# Redesigning an antibody Fv against a DUF4248 protein

Our target is the DUF4248 domain-containing protein from Porphyromonadaceae bacterium.

Target sequence: MKNDELPFRIRAYAFTELAQLYFIGSTPLMATKALGRWIHSTPGLRNALLAAGWRPYMKILPPKVVECFVDHLGAP

Starting Fv, numbered sequentially along each chain: VH: EVQLVQSGAEVKKPGASVKVSCKASGYTFTSYAISWVRQAPGQRLEWMGYIRPDGGSTKYNEKFTGRVTITRDTSASTAYMELSSLRSEDTAVYYCARAHVSDYDETLNGFDYWGQGTLVTVSS VL: DIQMTQSPSSLSASVGDRVTITCRASQDIDLDLNWYQQKPGKAPKLLLYYADYLESGVPSRFSGSGSGTDYTLTISSLQPEDFATYFCQQSDDGTSTFGGGTKVEIK

A model of the two together, with the target as the first chain:
Amino acid sequence: MKNDELPFRIRAYAFTELAQLYFIGSTPLMATKALGRWIHSTPGLRNALLAAGWRPYMKILPPKVVECFVDHLGAP
Amino acid sequence: EVQLVQSGAEVKKPGASVKVSCKASGYTFTSYAISWVRQAPGQRLEWMGYIRPDGGSTKYNEKFTGRVTITRDTSASTAYMELSSLRSEDTAVYYCARAHVSDYDETLNGFDYWGQGTLVTVSS
Amino acid sequence: DIQMTQSPSSLSASVGDRVTITCRASQDIDLDLNWYQQKPGKAPKLLLYYADYLESGVPSRFSGSGSGTDYTLTISSLQPEDFATYFCQQSDDGTSTFGGGTKVEIK
Repeated sequence: MKNDELPFRIRAYAFTELAQLYFIGSTPLMATKALGRWIHSTPGLRNALLAAGWRPYMKILPPKVVECFVDHLGAP
Repeated sequence: EVQLVQSGAEVKKPGASVKVSCKASGYTFTSYAISWVRQAPGQRLEWMGYIRPDGGSTKYNEKFTGRVTITRDTSASTAYMELSSLRSEDTAVYYCARAHVSDYDETLNGFDYWGQGTLVTVSS
Repeated sequence: DIQMTQSPSSLSASVGDRVTITCRASQDIDLDLNWYQQKPGKAPKLLLYYADYLESGVPSRFSGSGSGTDYTLTISSLQPEDFATYFCQQSDDGTSTFGGGTKVEIK
């Protein structure tokens, strides 16, 4: 069953907030680790994020960084 | 620029206590944890504990159970580490370091800024 | 309690050499591994964090790799200022454990 209660919008997100949108049903800790591993293992995404000013452990993702996730992974 | 400036060297007798200060500047003190690490001569770095930026809760290495207390004065941007019941094997350089602790990841980020170190010598 | 085993404990090398240092964790630490350089009488200096992300101002000859339990620091072409002791650090379980260190000495 898809969860369509709220449409995804490009805006600032907490890293944990975005991670939970990509990894539905995960705890905050599991989702953040999963997204971190996904970035680490996906060179195109990783390089785009770094160019946009993202770094590991960054808590708040500005809209331009969130756009990089959407461009490479699709909207959650 | 971020700086962590520690109090000066101390010479103590066995059984005494020592309290080392760490004054932070160049960043928002309440946005980062302060971690304490010591290094005995020729030995590896040994993590002692940290104090979190939000609420000031602490976590300690069990090796030091009952002997270490980490506190802070946010109005002075200063953290403190007190080690009691000193023994000769507590002779070491004590460092404070800035750390970022994720609320959800529980990861201590890399310690990106360190104090200059405080030598504590315990001898009779 | 996560144990960190670092090897070798020391090595001798010449300027220009490629140097490789390893750390093994007693359990999966999920990339939460940092590398530090320490010179005598000085505080440690952060080189790499999250396994292979380079700290600002650190030369690109330093690189990291690994996952799970096994991690590596590589210096691609050793420089005179790189003779120092190197430590890994894990922080995955809300505590922190350092490796025993690797002293890199001039040959």

Nobody has measured binding here, so every structure and outcome we discuss is a model's prediction.

## Design 1: VH Tyr104 to Arg, VL Asp30 to Tyr

We begin with VH Tyr104 to Arg and VL Asp30 to Tyr, and the pair comes out ahead of the starting Fv in the prediction. In CDR-H3, the tyrosine rests on target Thr16, whereas arginine reaches Phe15, Thr32 and Tyr57. In CDR-L1, position 30 trades salt bridges with target Lys33 and Arg37 for packing against both, plus Met30.

Nearby, VL Asp28 gains a bridge to target Arg37, while VL Asp32 loses its bridge to Lys33. Broader packing may explain the gain. This becomes our template, the design we build on.

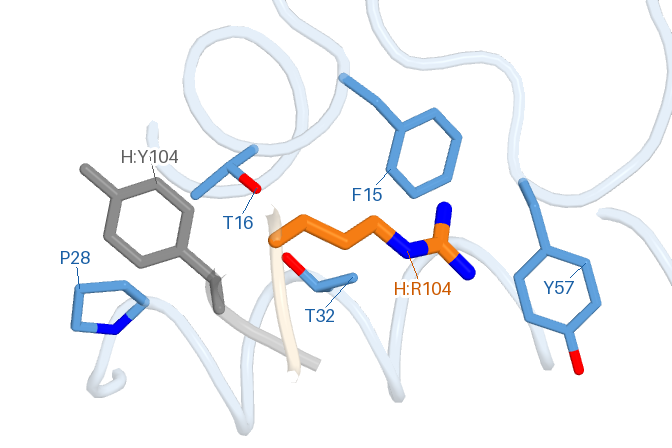
VH Tyr104 (gray) to Arg (orange), with target residues including Phe15, Thr16, Thr32 and Tyr57 in blue. Throughout, dashed lines are the polar contacts of just the one model drawn; the text counts only contacts that most of the models share.

## Design 2: VH Asn109 to Leu, VL Leu31 to Ile

With VH Asn109 to Leu and VL Leu31 to Ile, the Fv is far less likely to bind, by the model. In the template, these positions touch target Tyr57 and His40, respectively. The variant cannot be placed reliably, so we cannot tell which mutation does the damage. We keep neither.

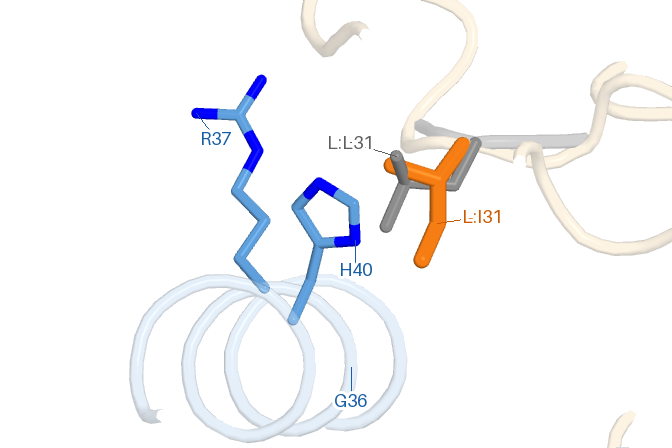
VL Leu31 to Ile, beside target Gly36, Arg37 and His40.

## Design 3: VL Tyr49 to Gly, VL Tyr50 to Ser

Changing VL Tyr49 to Gly and VL Tyr50 to Ser gives a design that badly underperforms in silico. Both rings, one in the framework and one in CDR-L2, lie against target Pro56, and the second also meets Tyr57. Stripping away that surface may be why no convincing complex emerges. The template stands.

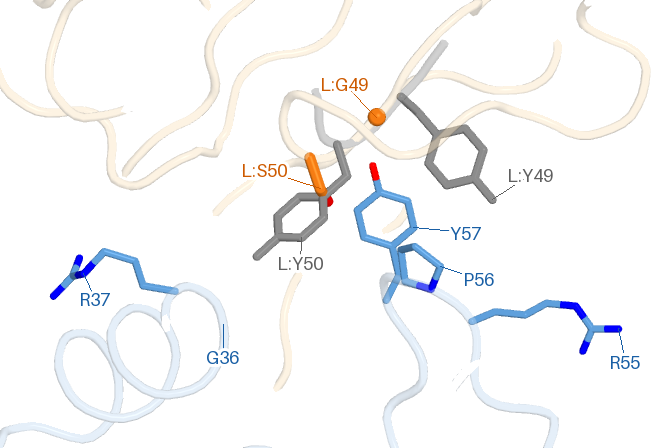
VL Tyr49 to Gly and Tyr50 to Ser, near target Pro56 and Tyr57.

## Design 4: VH Asp103 to Ser, VL Tyr53 to Phe

Next, VH Asp103 to Ser with VL Tyr53 to Phe comes out behind in the prediction. Serine gives up a salt bridge to target Lys59. Phenylalanine preserves the packing against target Arg46, Leu50, Trp54 and Pro56, but lacks the hydroxyl that hydrogen-bonds to Arg46. Either loss could matter, and both mutations are dropped.

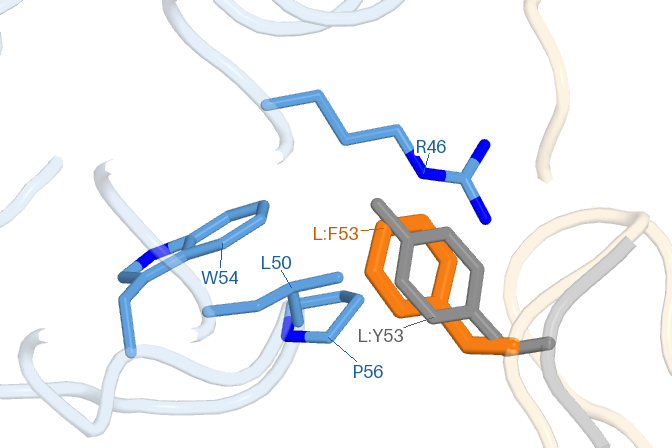
VL Tyr53 to Phe, among target Arg46, Leu50, Trp54 and Pro56.

## Design 5: VL Tyr50 to Arg, VL Tyr53 to Trp

VL Tyr50 to Arg and VL Tyr53 to Trp leave us far behind the template in the prediction. The tyrosines normally share target Pro56. A positive charge near the target's arginines, or a bulkier ring, might disrupt this patch, but we have no trustworthy geometry to check. Neither carries forward.

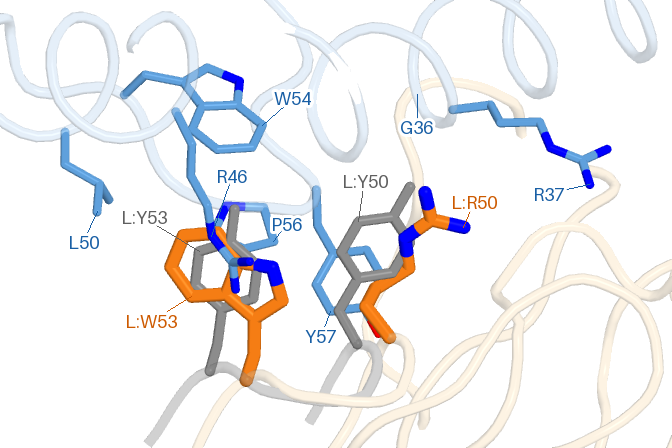
VL Tyr50 to Arg and Tyr53 to Trp, with target Arg37, Arg46, Trp54 and Pro56.

## Design 6: VL Tyr49 to His, VL Asp92 to Glu

By the model, VL Tyr49 to His plus VL Asp92 to Glu makes binding much less likely. One mutation shrinks the ring against target Pro56, and the other lengthens the CDR-L3 acid paired with target Lys33. Perhaps precise reach matters, though the model finds no dependable arrangement. We retain the template.

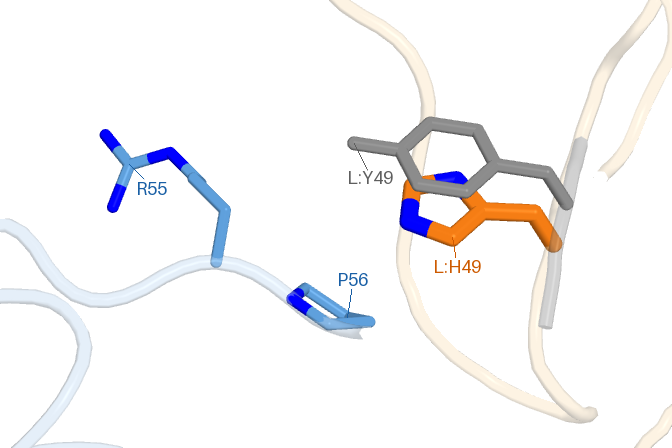
VL Tyr49 to His, next to target Arg55 and Pro56.

## Design 7: VH Arg104 to Gly, VL Tyr53 to Phe

Now VH Arg104 to Gly accompanies VL Tyr53 to Phe, and the design underperforms in silico. Glycine forfeits the packing on target Phe15, Thr32 and Tyr57, although VL Tyr49 now reaches that tyrosine. Phenylalanine again loses the hydrogen bond to target Arg46. The repetition suggests the hydroxyl helps, but its removal is never tested alone. We discard both.

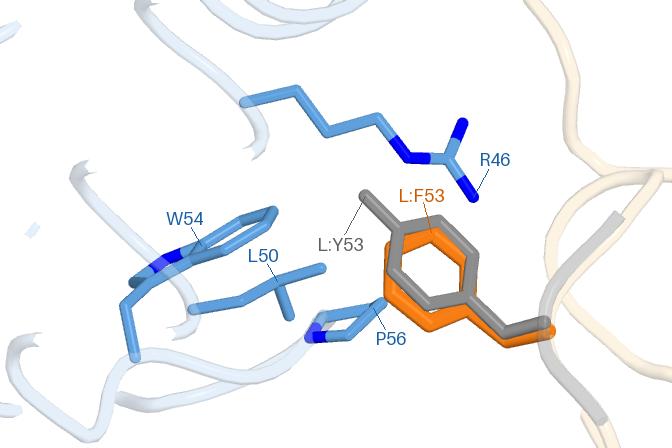
VL Tyr53 to Phe, facing target Arg46, Leu50, Trp54 and Pro56.

## Design 8: VH Thr107 to Leu, VH Asn109 to Gly

Together, VH Thr107 to Leu and VH Asn109 to Gly outperform the template in silico. Their own contacts don't explain it, since both loosen their hold on target Tyr57.

The Fv shifts, however. VH His100 meets target Tyr57, and VH Asp103 exchanges its Lys59 salt bridge for contact with target Ala14 and a hydrogen bond to the Thr16 backbone. VH Arg104 leaves target Thr32. A more flexible loop may simply settle better. This is our new template.

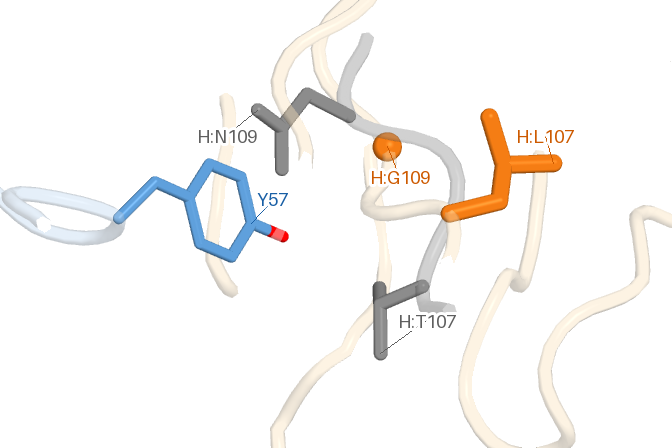
VH Thr107 to Leu and Asn109 to Gly, around target Tyr57.

## Design 9: VL Leu31 to Asn, VL Tyr49 to Phe

The prediction puts VL Leu31 to Asn with VL Tyr49 to Phe behind that template. Asparagine still touches target His40, and phenylalanine still covers target Pro56 and Tyr57. With the same partners on both sides, the contacts offer no explanation. We keep the leucine and tyrosine.

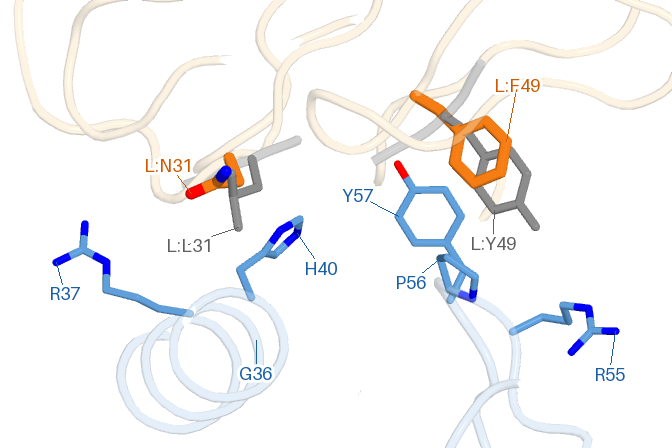
VL Leu31 to Asn and Tyr49 to Phe, with target His40, Pro56 and Tyr57.

## Design 10: VH His100 to Tyr, VL Asp92 to Gln

Combine VH His100 to Tyr with VL Asp92 to Gln, and the Fv underperforms by a wide margin in silico. Either ring at VH 100 contacts target Tyr57. Neutral glutamine touches target Lys33 but cannot form the salt bridge, making lost charge a plausible cause, though the larger ring may contribute. The template stays.

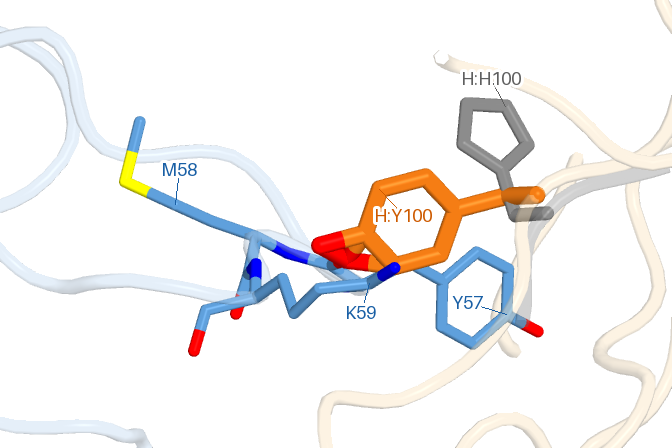
VH His100 to Tyr, beside target Tyr57, Met58 and Lys59.

## Design 11: VL Tyr50 to Trp, VL Tyr53 to Gly

After VL Tyr50 to Trp and VL Tyr53 to Gly, the model considers binding far less likely. Glycine removes the side chain spanning target Arg46, Leu50, Trp54 and Pro56, while tryptophan may crowd the neighboring surface. Without a reliable complex, that explanation remains an inference. We set both aside.

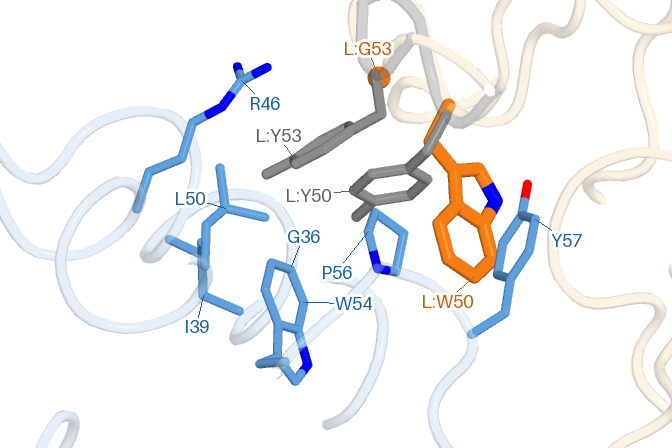
VL Tyr50 to Trp and Tyr53 to Gly, overlaid on the template's pose near target Arg46, Leu50, Trp54 and Pro56.

## Design 12: VH Gly110 to Pro, VL Asp32 to Leu

We turn to VH Gly110 to Pro and VL Asp32 to Leu, which come out ahead in the prediction. Both old residues only graze target Tyr57. Proline now sits against that ring and may stiffen CDR-H3, while leucine meets target Lys33, presumably along its hydrocarbon stem.

VH Leu107 also gains target Leu29 and Lys33, although VH Leu108 and VL Tyr49 let go of Tyr57. Better nonpolar packing could account for the gain, and both mutations enter the template.

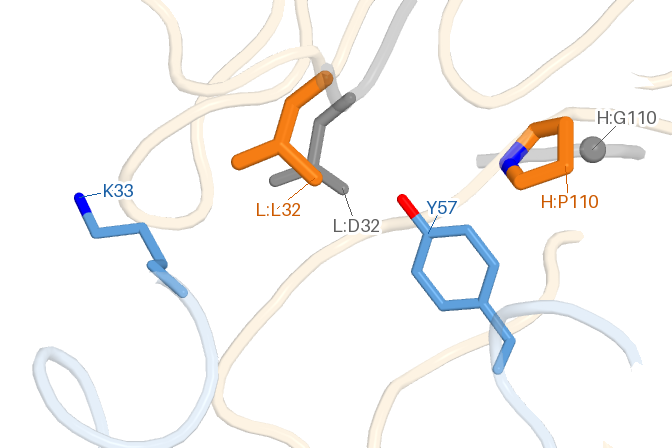
VH Gly110 to Pro and VL Asp32 to Leu, with target Lys33 and Tyr57.

## Design 13: VH Leu108 to Phe, VL Tyr50 to Arg

In silico, VH Leu108 to Phe with VL Tyr50 to Arg underperforms. Position 108 hardly reaches target Tyr57 either way. Arginine maintains packing against target Gly36 and Pro56 but loses the tyrosine's hydrogen bond to the Gly36 backbone, which may be the cost. Neither is adopted.

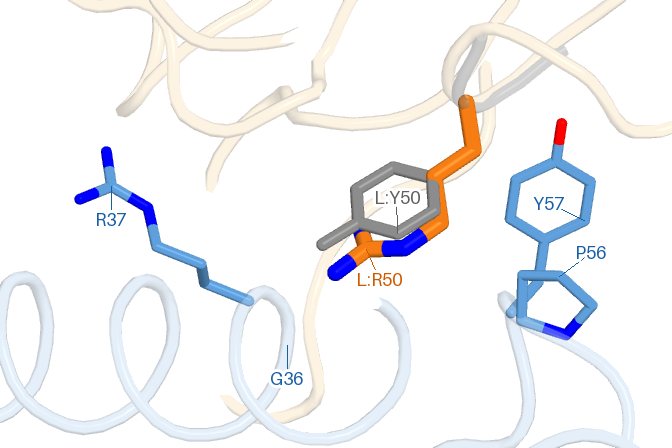
VL Tyr50 to Arg, near target Gly36, Arg37, Pro56 and Tyr57.

## Design 14: VH Ser102 to Gly, VL Asp52 to Glu

VH Ser102 to Gly and VL Asp52 to Glu come out about level with the template in the prediction. Position 102 remains peripheral. Glutamate preserves the salt bridge to target Arg46 and adds a hydrogen bond to His40, perhaps offset by reshuffled CDR-H3 packing. The template is unchanged.

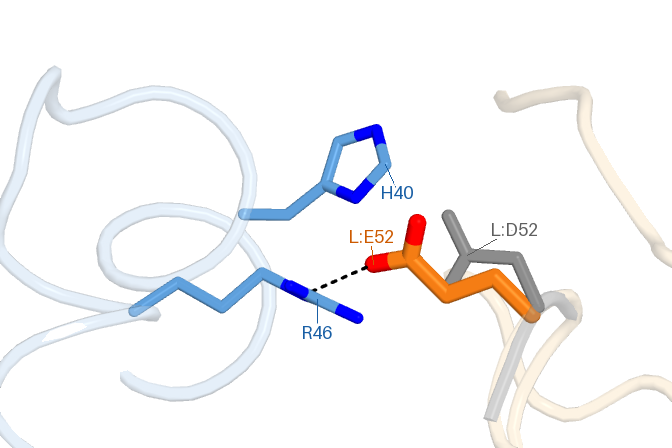
VL Asp52 to Glu, with target His40 and Arg46.

## Design 15: VH His100 to Val, VL Tyr30 to Asp

With VH His100 to Val and VL Tyr30 to Asp, the Fv is about as likely to bind, by the model. Valine still contacts target Tyr57. The restored aspartate loses target Met30 and bridges to Arg37, while VL Asp28 loses its own bridge there. These exchanges may roughly cancel, and we keep the template.

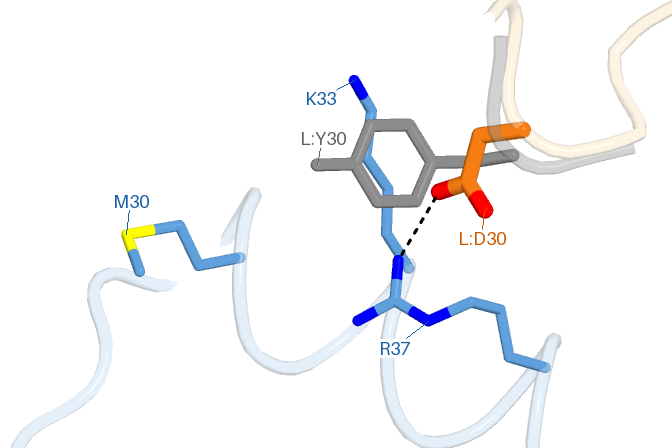
VL Tyr30 to Asp, beside target Met30, Lys33 and Arg37.

## The resulting Fv

Design 12 is the overall best, far ahead of the start in the prediction. It carries VH Arg104, Leu107, Gly109 and Pro110, with VL Tyr30 and Leu32.

Its sequence: VH: EVQLVQSGAEVKKPGASVKVSCKASGYTFTSYAISWVRQAPGQRLEWMGYIRPDGGSTKYNEKFTGRVTITRDTSASTAYMELSSLRSEDTAVYYCARAHVSDRDELLGPFDYWGQGTLVTVSS VL: DIQMTQSPSSLSASVGDRVTITCRASQDIYLLLNWYQQKPGKAPKLLLYYADYLESGVPSRFSGSGSGTDYTLTISSLQPEDFATYFCQQSDDGTSTFGGGTKVEIK

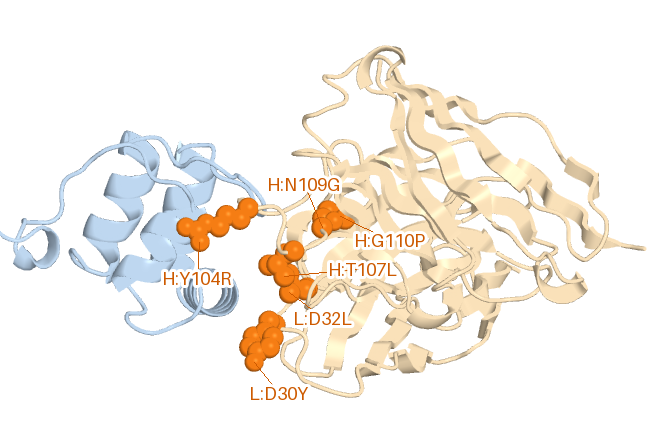
The whole complex, with the target pale blue, the Fv pale orange and side chains changed from the start as orange spheres.

## What does this target want?

The predictions favor tyrosines at VL 49, 50 and 53 around target Pro56, with the latter two hydrogen-bonding to Gly36 and Arg46. They also favor acids facing the target's basic residues: VL Asp92 and Asp93 at Lys33, VL Asp28 at Arg37, and either Asp or Glu at VL 52 opposite Arg46. Leucines at VL 31 and 32 supply packing, while VL 30 appears to accept Tyr or Asp.

In VH, the favored loop has Asp103 hydrogen-bonding to target Thr16, Arg104 packing alongside, Leu107 against target Leu29 and Lys33, and Gly109 followed by Pro110 at target Tyr57.

Because the mutations come in pairs, individual preferences remain inferences. Still, the predictions argue against replacing those three VL tyrosines, altering VL Leu31 or Asp92, trimming VH 103 or 104, or putting leucine at VH 109, even where the swap looks conservative.